Q: What chemical problem does this site on nitrous-oxide reductase from Pseudomonadota pose for a nanobody?

A: Its strands and loops mix greasy side chains with charges of both signs. A binder has to cover the greasy patches without burying charged groups unpartnered. Nothing here is measured in a lab: structures and outcomes alike are computer predictions.

Q: The target sequence is: MTDKLSRRALLGWLLAAAVAPVVRHGDAAAPRVIAVRARRFVFTPDRIALKAGETVLLAMTAEDVVMGFSAPDFKVRADLPPGRTVQVPLTAGKPGSYGFLCDIFCGSGHESMGGTIEVT

The starting nanobody, numbered sequentially rather than by an antibody scheme, is: EVQLVESGGGLVQAGGSLRLSCAASGSTGRIYMQRWYRQAPGKQRELVASINDYVPIKYVDSVKGRFTISRDNAENTLYLQMNSLKPEDTAVYYCWDGRFNGLFTSYWGQGTQVTVSS

Co-folded model of the target and the binder:
Amino acid sequence: MTDKLSRRALLGWLLAAAVAPVVRHGDAAAPRVIAVRARRFVFTPDRIALKAGETVLLAMTAEDVVMGFSAPDFKVRADLPPGRTVQVPLTAGKPGSYGFLCDIFCGSGHESMGGTIEVT
Amino acid sequence: EVQLVESGGGLVQAGGSLRLSCAASGSTGRIYMQRWYRQAPGKQRELVASINDYVPIKYVDSVKGRFTISRDNAENTLYLQMNSLKPEDTAVYYCWDGRFNGLFTSYWGQGTQVTVSS
Repeated sequence: MTDKLSRRALLGWLLAAAVAPVVRHGDAAAPRVIAVRARRFVFTPDRIALKAGETVLLAMTAEDVVMGFSAPDFKVRADLPPGRTVQVPLTAGKPGSYGFLCDIFCGSGHESMGGTIEVT
Repeated sequence: EVQLVESGGGLVQAGGSLRLSCAASGSTGRIYMQRWYRQAPGKQRELVASINDYVPIKYVDSVKGRFTISRDNAENTLYLQMNSLKPEDTAVYYCWDGRFNGLFTSYWGQGTQVTVSS
């Protein structure tokens, strides 16, 4: 019962873990959440406004078929399987106008499926 | 307006090689992604390979190790080197180019036929 080396580690862990201040990482100011719906052949909204330096969380859903989200200037990409919400963190850099697109072929309207991220 | 012109398709025996080219002309804009797609008769168009500046090159599993996508930015040309060709690679091959110029816009080439005989 008291014979494992991990018992000393457990007691050390428990006593040190009583300090539990590490849990606060998720308690930092929560990013603004922006809901984005994707369906053939449109993102809604197709224009997203950010402030320079801001991190937001895109709550993305695909309503019909699997789709992709790509924002190349932000180096962000995610698959969007239908029937679930995918959380995509997005951090704005310099002010400017930047594009995003669907990067999974989803039919004959796919070539125009995208939008704009405006950073001020 | 961007125009894409494919070349390099043709008839080749199984085990052979072809190199497809896709020359881009017209406007400028920031290239976000370039791709090759293919469409066999009676089938849906499928991604073959994808390239951009910031993510790893992507291939469909059936062509990995046999096909290589590349580009020459000075010549505004996208390539697909196709080695160890199989009859199942028979399709019309299309290049695709996605750009941003205040608005996202994508372009398709007209396609080039690849036929692999057994």

How do they meet?

A: The binder's Arg30 and Tyr32, in CDR1, engage target Asp73. In CDR3, its Phe100 lies along target Ser97 to Gly99, and its Phe104 against target Leu101. Each variant is compared with the parent, the best design so far.

Q: What do P56F and K58M do in the binder's CDR2?

A: The variant scores level with the parent, which stays. Unlike the proline, Phe56 reaches target Arg77 and Asp103. Met58 trades a like charge near Arg77 for contact with target Ile104. Binder Tyr54 loses its contacts, however, perhaps offsetting these gains.

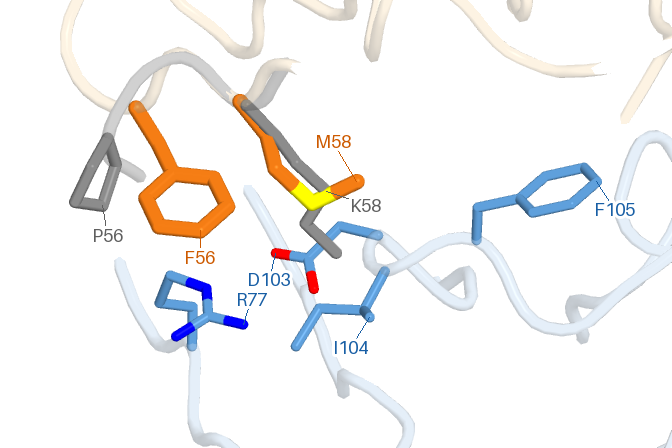
P56F and K58M near target Arg77, Asp103 and Ile104, with old side chains gray, new ones orange and target residues blue. These views use one predicted model apiece and draw its polar contacts as dashes; the text counts only contacts that most of the models share.

Q: And P56F with W96K, in CDR3?

A: The modelled interaction gets weaker. Binder Trp96 only grazes target Leu101 in the parent, and the variant has no reliable placement to explain the drop.

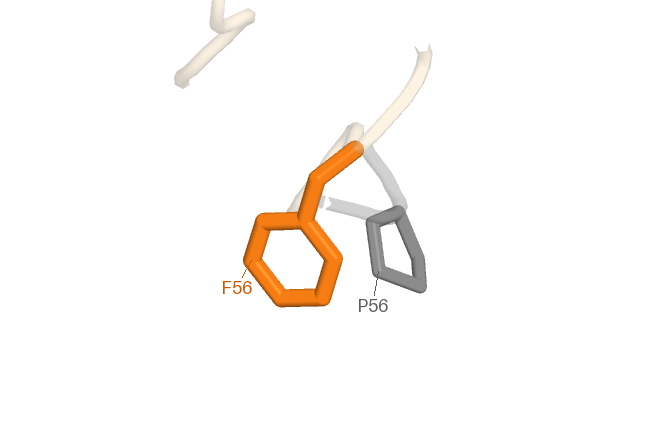
P56F overlaid on the parent's pose, with no target residue close enough to draw.

Q: What about V55G with P56F?

A: This scores below the parent. Neither original residue holds a steady target contact, and the new docking is uncertain. Glycine may loosen CDR2, but its effect is not isolated.

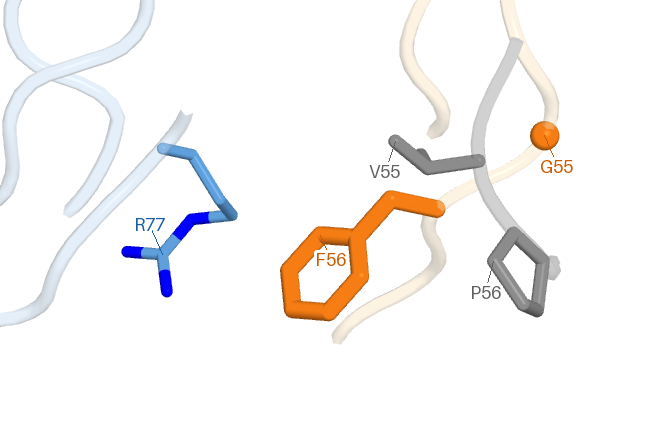
V55G and P56F near target Arg77.

Q: What does W96K do alone?

A: The modelled interface deteriorates sharply, leaving no dependable binding geometry. Since the tryptophan hardly meets the target, its bulk may support the binder's own structure in this parent.

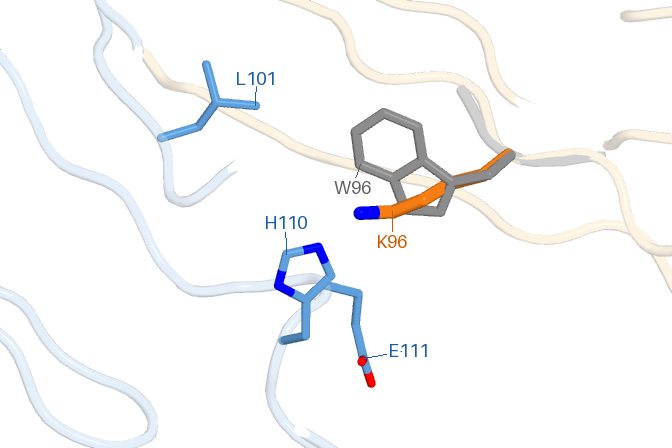
W96K overlaid on the parent's pose, near target Leu101, His110 and Glu111.

Q: How does Y54D in CDR2 fare with G102T in CDR3?

A: It scores far below the parent. Binder Tyr54 hydrogen-bonds to target Ser70 and rests on Pro72, while binder Gly102 brushes target Thr116. Losing the ring or stiffening the loop could matter, but the variant cannot be placed with confidence.

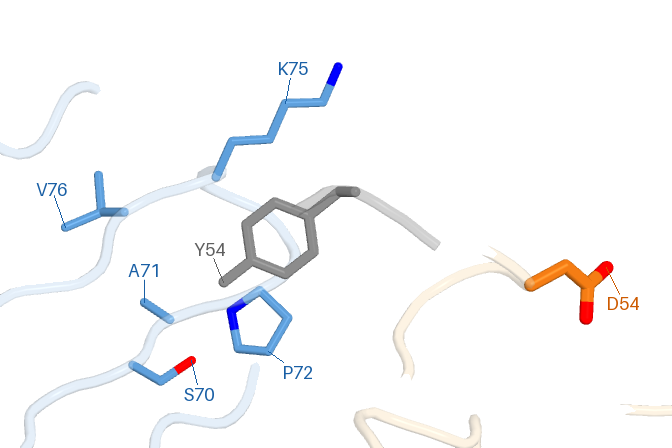
Y54D overlaid on the parent's pose, near target Ser70 and Pro72.

Q: And G98V, in CDR3?

A: It is expected to hurt badly. Binder Gly98 has no steady target contact and the variant's position is unresolved, so contacts offer no explanation.

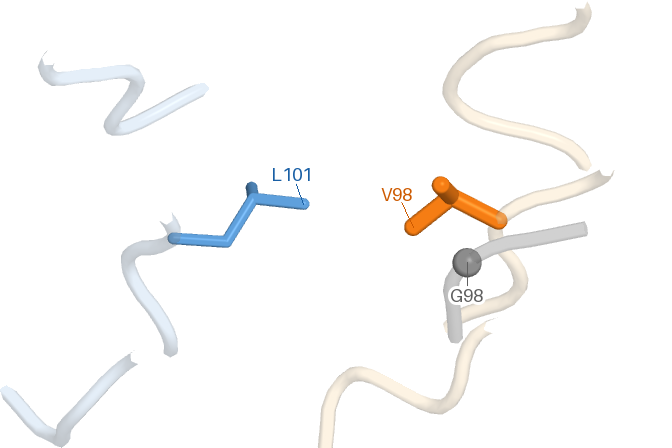
G98V near target Leu101.

Q: What happens when P56F and G98V come together?

A: The modelled interface improves, making this the new parent. The binder shifts, and Phe56, where proline made no steady contact, lies against target Arg77, Asp103 and Ile104. Val98 just grazes target Leu101. Binder Asn52 gains a hydrogen bond to Asp103, while binder Tyr54 loses its bond to Ser70. Since G98V alone scores poorly, the replacements seem to depend on their context.

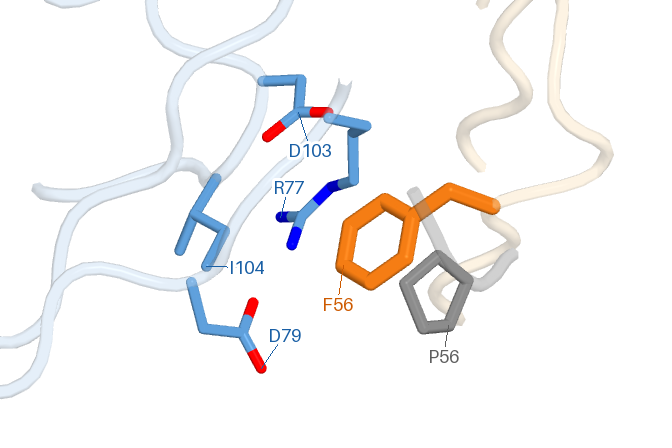
P56F near target Arg77, Asp103 and Ile104, with the old binder overlaid on the new pose.

Q: What about N52S with G102L?

A: The modelled interaction gets much weaker, with no trustworthy docking. Serine may be too short to keep binder Asn52's bond to target Asp103. Alternatively, leucine may crowd the loop where Gly102 skims target Ser97.

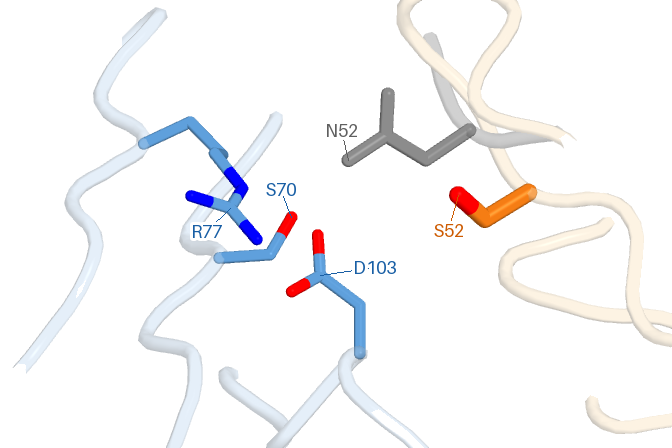
N52S near target Ser70, Arg77 and Asp103.

Q: And K58M by itself?

A: It scores above the parent and is carried forward. Binder Lys58 has no steady contact in this pose, whereas Met58 settles against target Ile104. A flexible, nonpolar side chain plausibly suits that greasy residue. Binder Asn52 also gains a hydrogen bond to target Ser70.

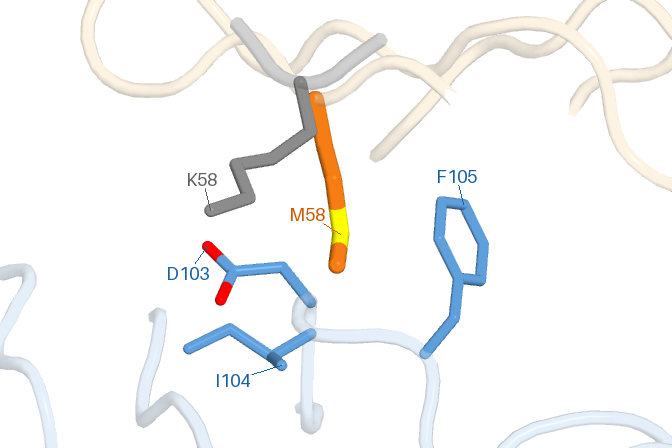
K58M near target Asp103, Ile104 and Phe105.

Q: What does Q34M, in CDR1, do with W96K?

A: The modelled interaction gets stronger, and both join the parent. Where tryptophan only brushed target Glu111, Lys96 forms a salt bridge, as does binder Arg35. Position 34 has no steady target contact before or after. W96K alone scores poorly in the starting design, so any benefit may rely on Met34 or the earlier replacements.

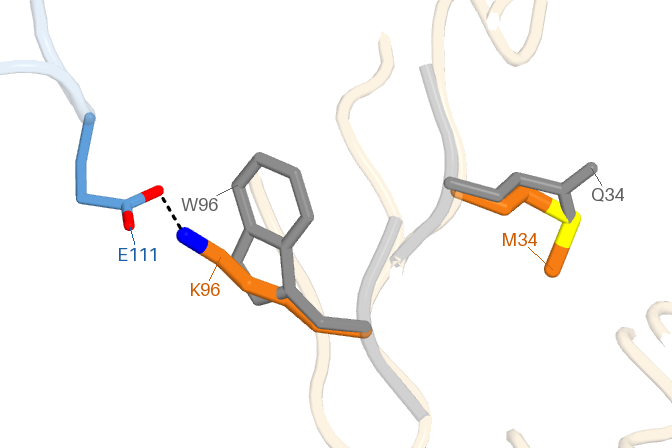
Q34M and W96K, with target Glu111.

Q: How about Y32F in CDR1 with D53K in CDR2?

A: The variant scores far below the parent. Phe32 lacks the tyrosine's hydrogen bonds to target Asp73 and the Gly99 backbone. Lys53 keeps the aspartate's contact with target Pro72 and adds a salt bridge to Asp73, but binder Arg35 and Asn52 lose their bonds to Glu111 and Asp103.

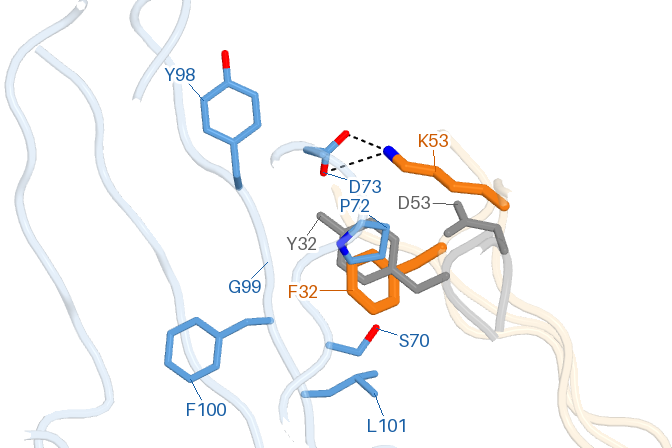
Y32F and D53K near target Pro72, Asp73 and Gly99.

Q: And Y32F alone?

A: The modelled interface deteriorates markedly. The ring still touches target Pro72, Gly99 and Leu101, but both hydrogen bonds vanish, and binder Phe104 loses contact with target Gly114 and Gly115. Only a hydroxyl is removed, suggesting that it helps anchor the binder.

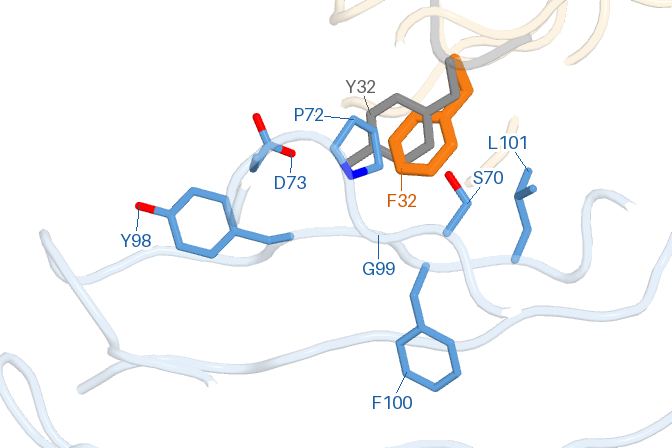
Y32F near target Pro72, Asp73, Gly99 and Leu101.

Q: What does F104L do in CDR3?

A: The outcome is about unchanged, and the parent stays. Binder Phe104 spans target Gly99, Leu101, Gly114 and Gly115, while leucine retains only Gly114. The binder shifts and its Arg35 and Tyr37 lose polar contacts, but its Val98 now presses on Leu101, perhaps compensating.

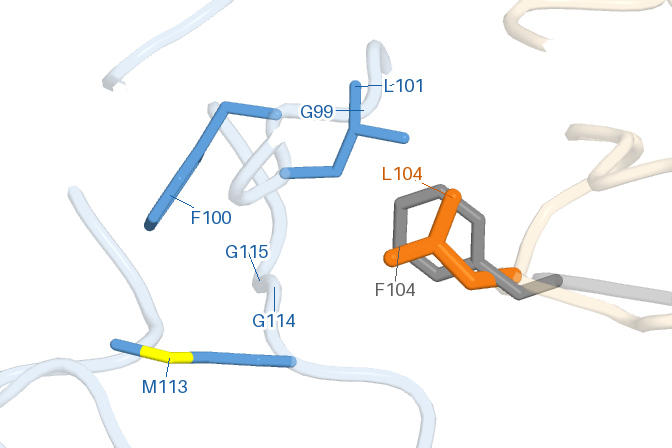
F104L near target Gly99, Leu101, Gly114 and Gly115.

Q: What about R30N with F100L?

A: The pair is expected to hurt greatly, and no reliable complex emerges. Asparagine cannot reproduce binder Arg30's salt bridge to target Asp73. Leucine offers less surface than binder Phe100, which covers target Ser97 to Gly99 and Thr116. Either could be responsible.

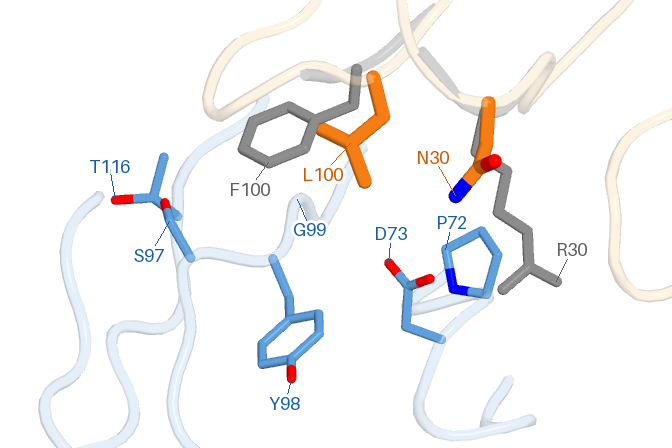
R30N and F100L overlaid on the parent's pose, near target Asp73, Tyr98 and Thr116.

Q: And F56V with G102P?

A: This scores far below the parent, with its placement uncertain. Valine probably cannot span target Arg77, Asp103 and Ile104 as Phe56 does, and proline restricts CDR3 beside target Ser97. Their effects cannot be separated.

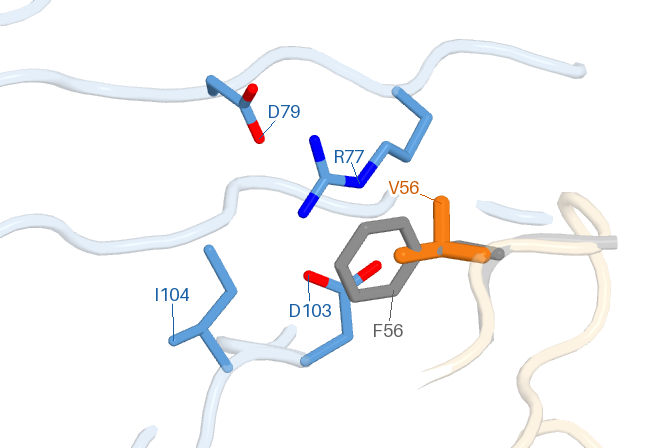
F56V overlaid on the parent's pose, near target Arg77, Asp103 and Ile104.

Q: How do Y32G and V98K fare?

A: The modelled interaction becomes far weaker. Gly32 gives up the tyrosine's hydrogen bonds and packing, merely skimming target Leu101. Lys98 swaps valine's light touch on Leu101 for a hydrogen bond to the target's Glu111 backbone. The drop fits the Y32F result, though lysine may contribute.

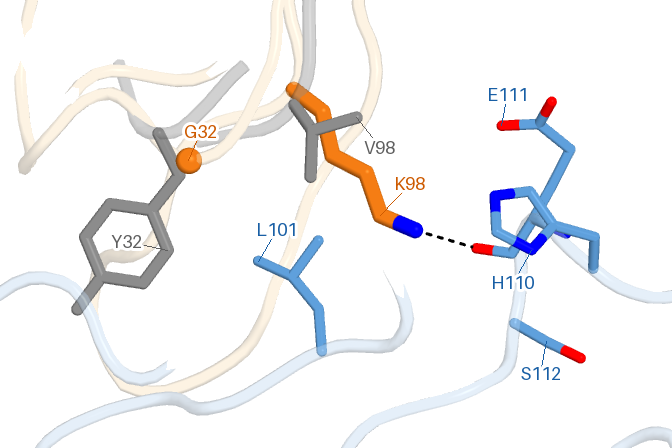
Y32G and V98K near target Leu101 and Glu111, with the old binder overlaid on the new pose.

Q: What about F56P with F104M?

A: The modelled interface deteriorates steeply. Pro56 loses all of the ring's steady contacts, while Met104 keeps those of Phe104 except target Gly115. The binder shifts, and its Arg35 releases target His110 and Glu111. Since position 104 tolerates leucine, losing Phe56 is the likelier cause, though it is not isolated.

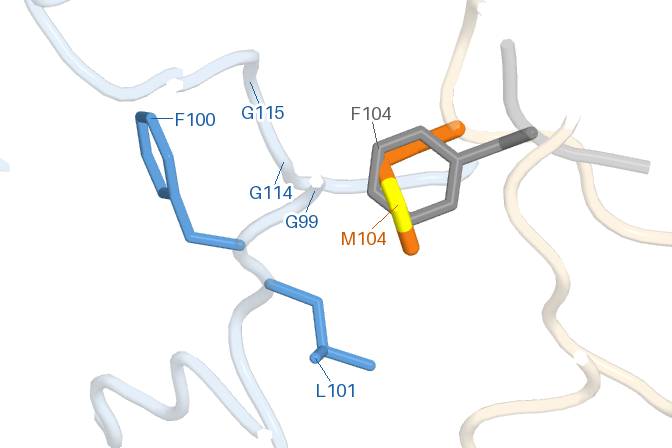
F104M near target Gly99, Leu101, Gly114 and Gly115.

Q: And D53V with K96N?

A: The variant scores below the parent. Val53 touches target Pro72 as the aspartate does, but Asn96 loses the salt bridge to target Glu111. Binder Arg35 also lets go of His110 and Glu111, and binder Met58 of Ile104. New backbone hydrogen bonds from binder Tyr54 apparently do not compensate.

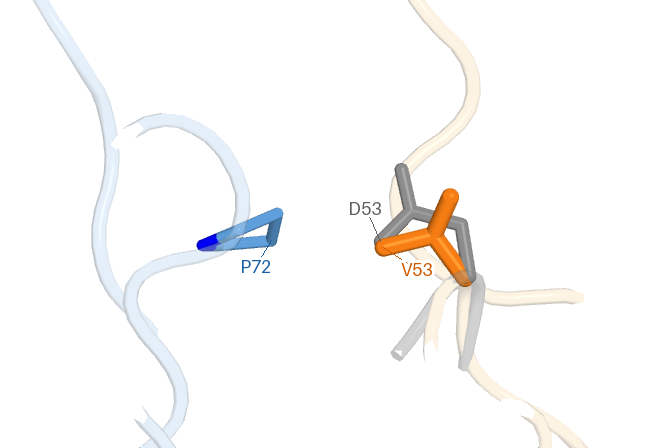
D53V near target Pro72.

Q: Which design comes out best overall?

A: The one carrying Q34M, P56F, K58M, W96K and G98V. It scores far above the start, with a confidently predicted interface.

Its sequence is: EVQLVESGGGLVQAGGSLRLSCAASGSTGRIYMMRWYRQAPGKQRELVASINDYVFIMYVDSVKGRFTISRDNAENTLYLQMNSLKPEDTAVYYCKDVRFNGLFTSYWGQGTQVTVSS

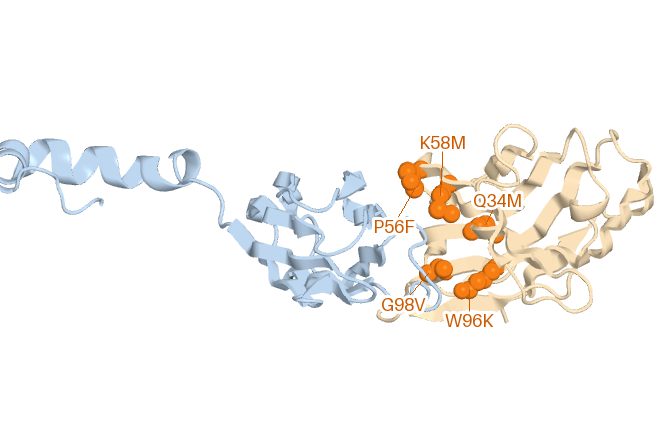
The whole final complex, with the target pale blue, the binder pale orange and side chains that differ from the start as orange spheres.

Q: What does this target want from a binder?

A: The predictions most clearly favor tyrosine at binder position 32, bonding to target Asp73 and the Gly99 backbone, and nonpolar methionine at 58, against target Ile104 and Phe105.

Evidence from paired replacements also favors an aromatic ring at 56 over target Arg77, Asp103 and Ile104, together with Val98. It likewise supports positive charge facing target Glu111, supplied by binder Lys96 and Arg35 in a design that includes Met34. Binder Arg30, Asn52, Phe100 and Gly102 look worth keeping, though none is changed alone. Position 104 accepts leucine as well as phenylalanine.

The predictions argue against removing the Tyr32 hydroxyl, shrinking Phe56, or putting Lys96 or Val98 into the starting design on its own.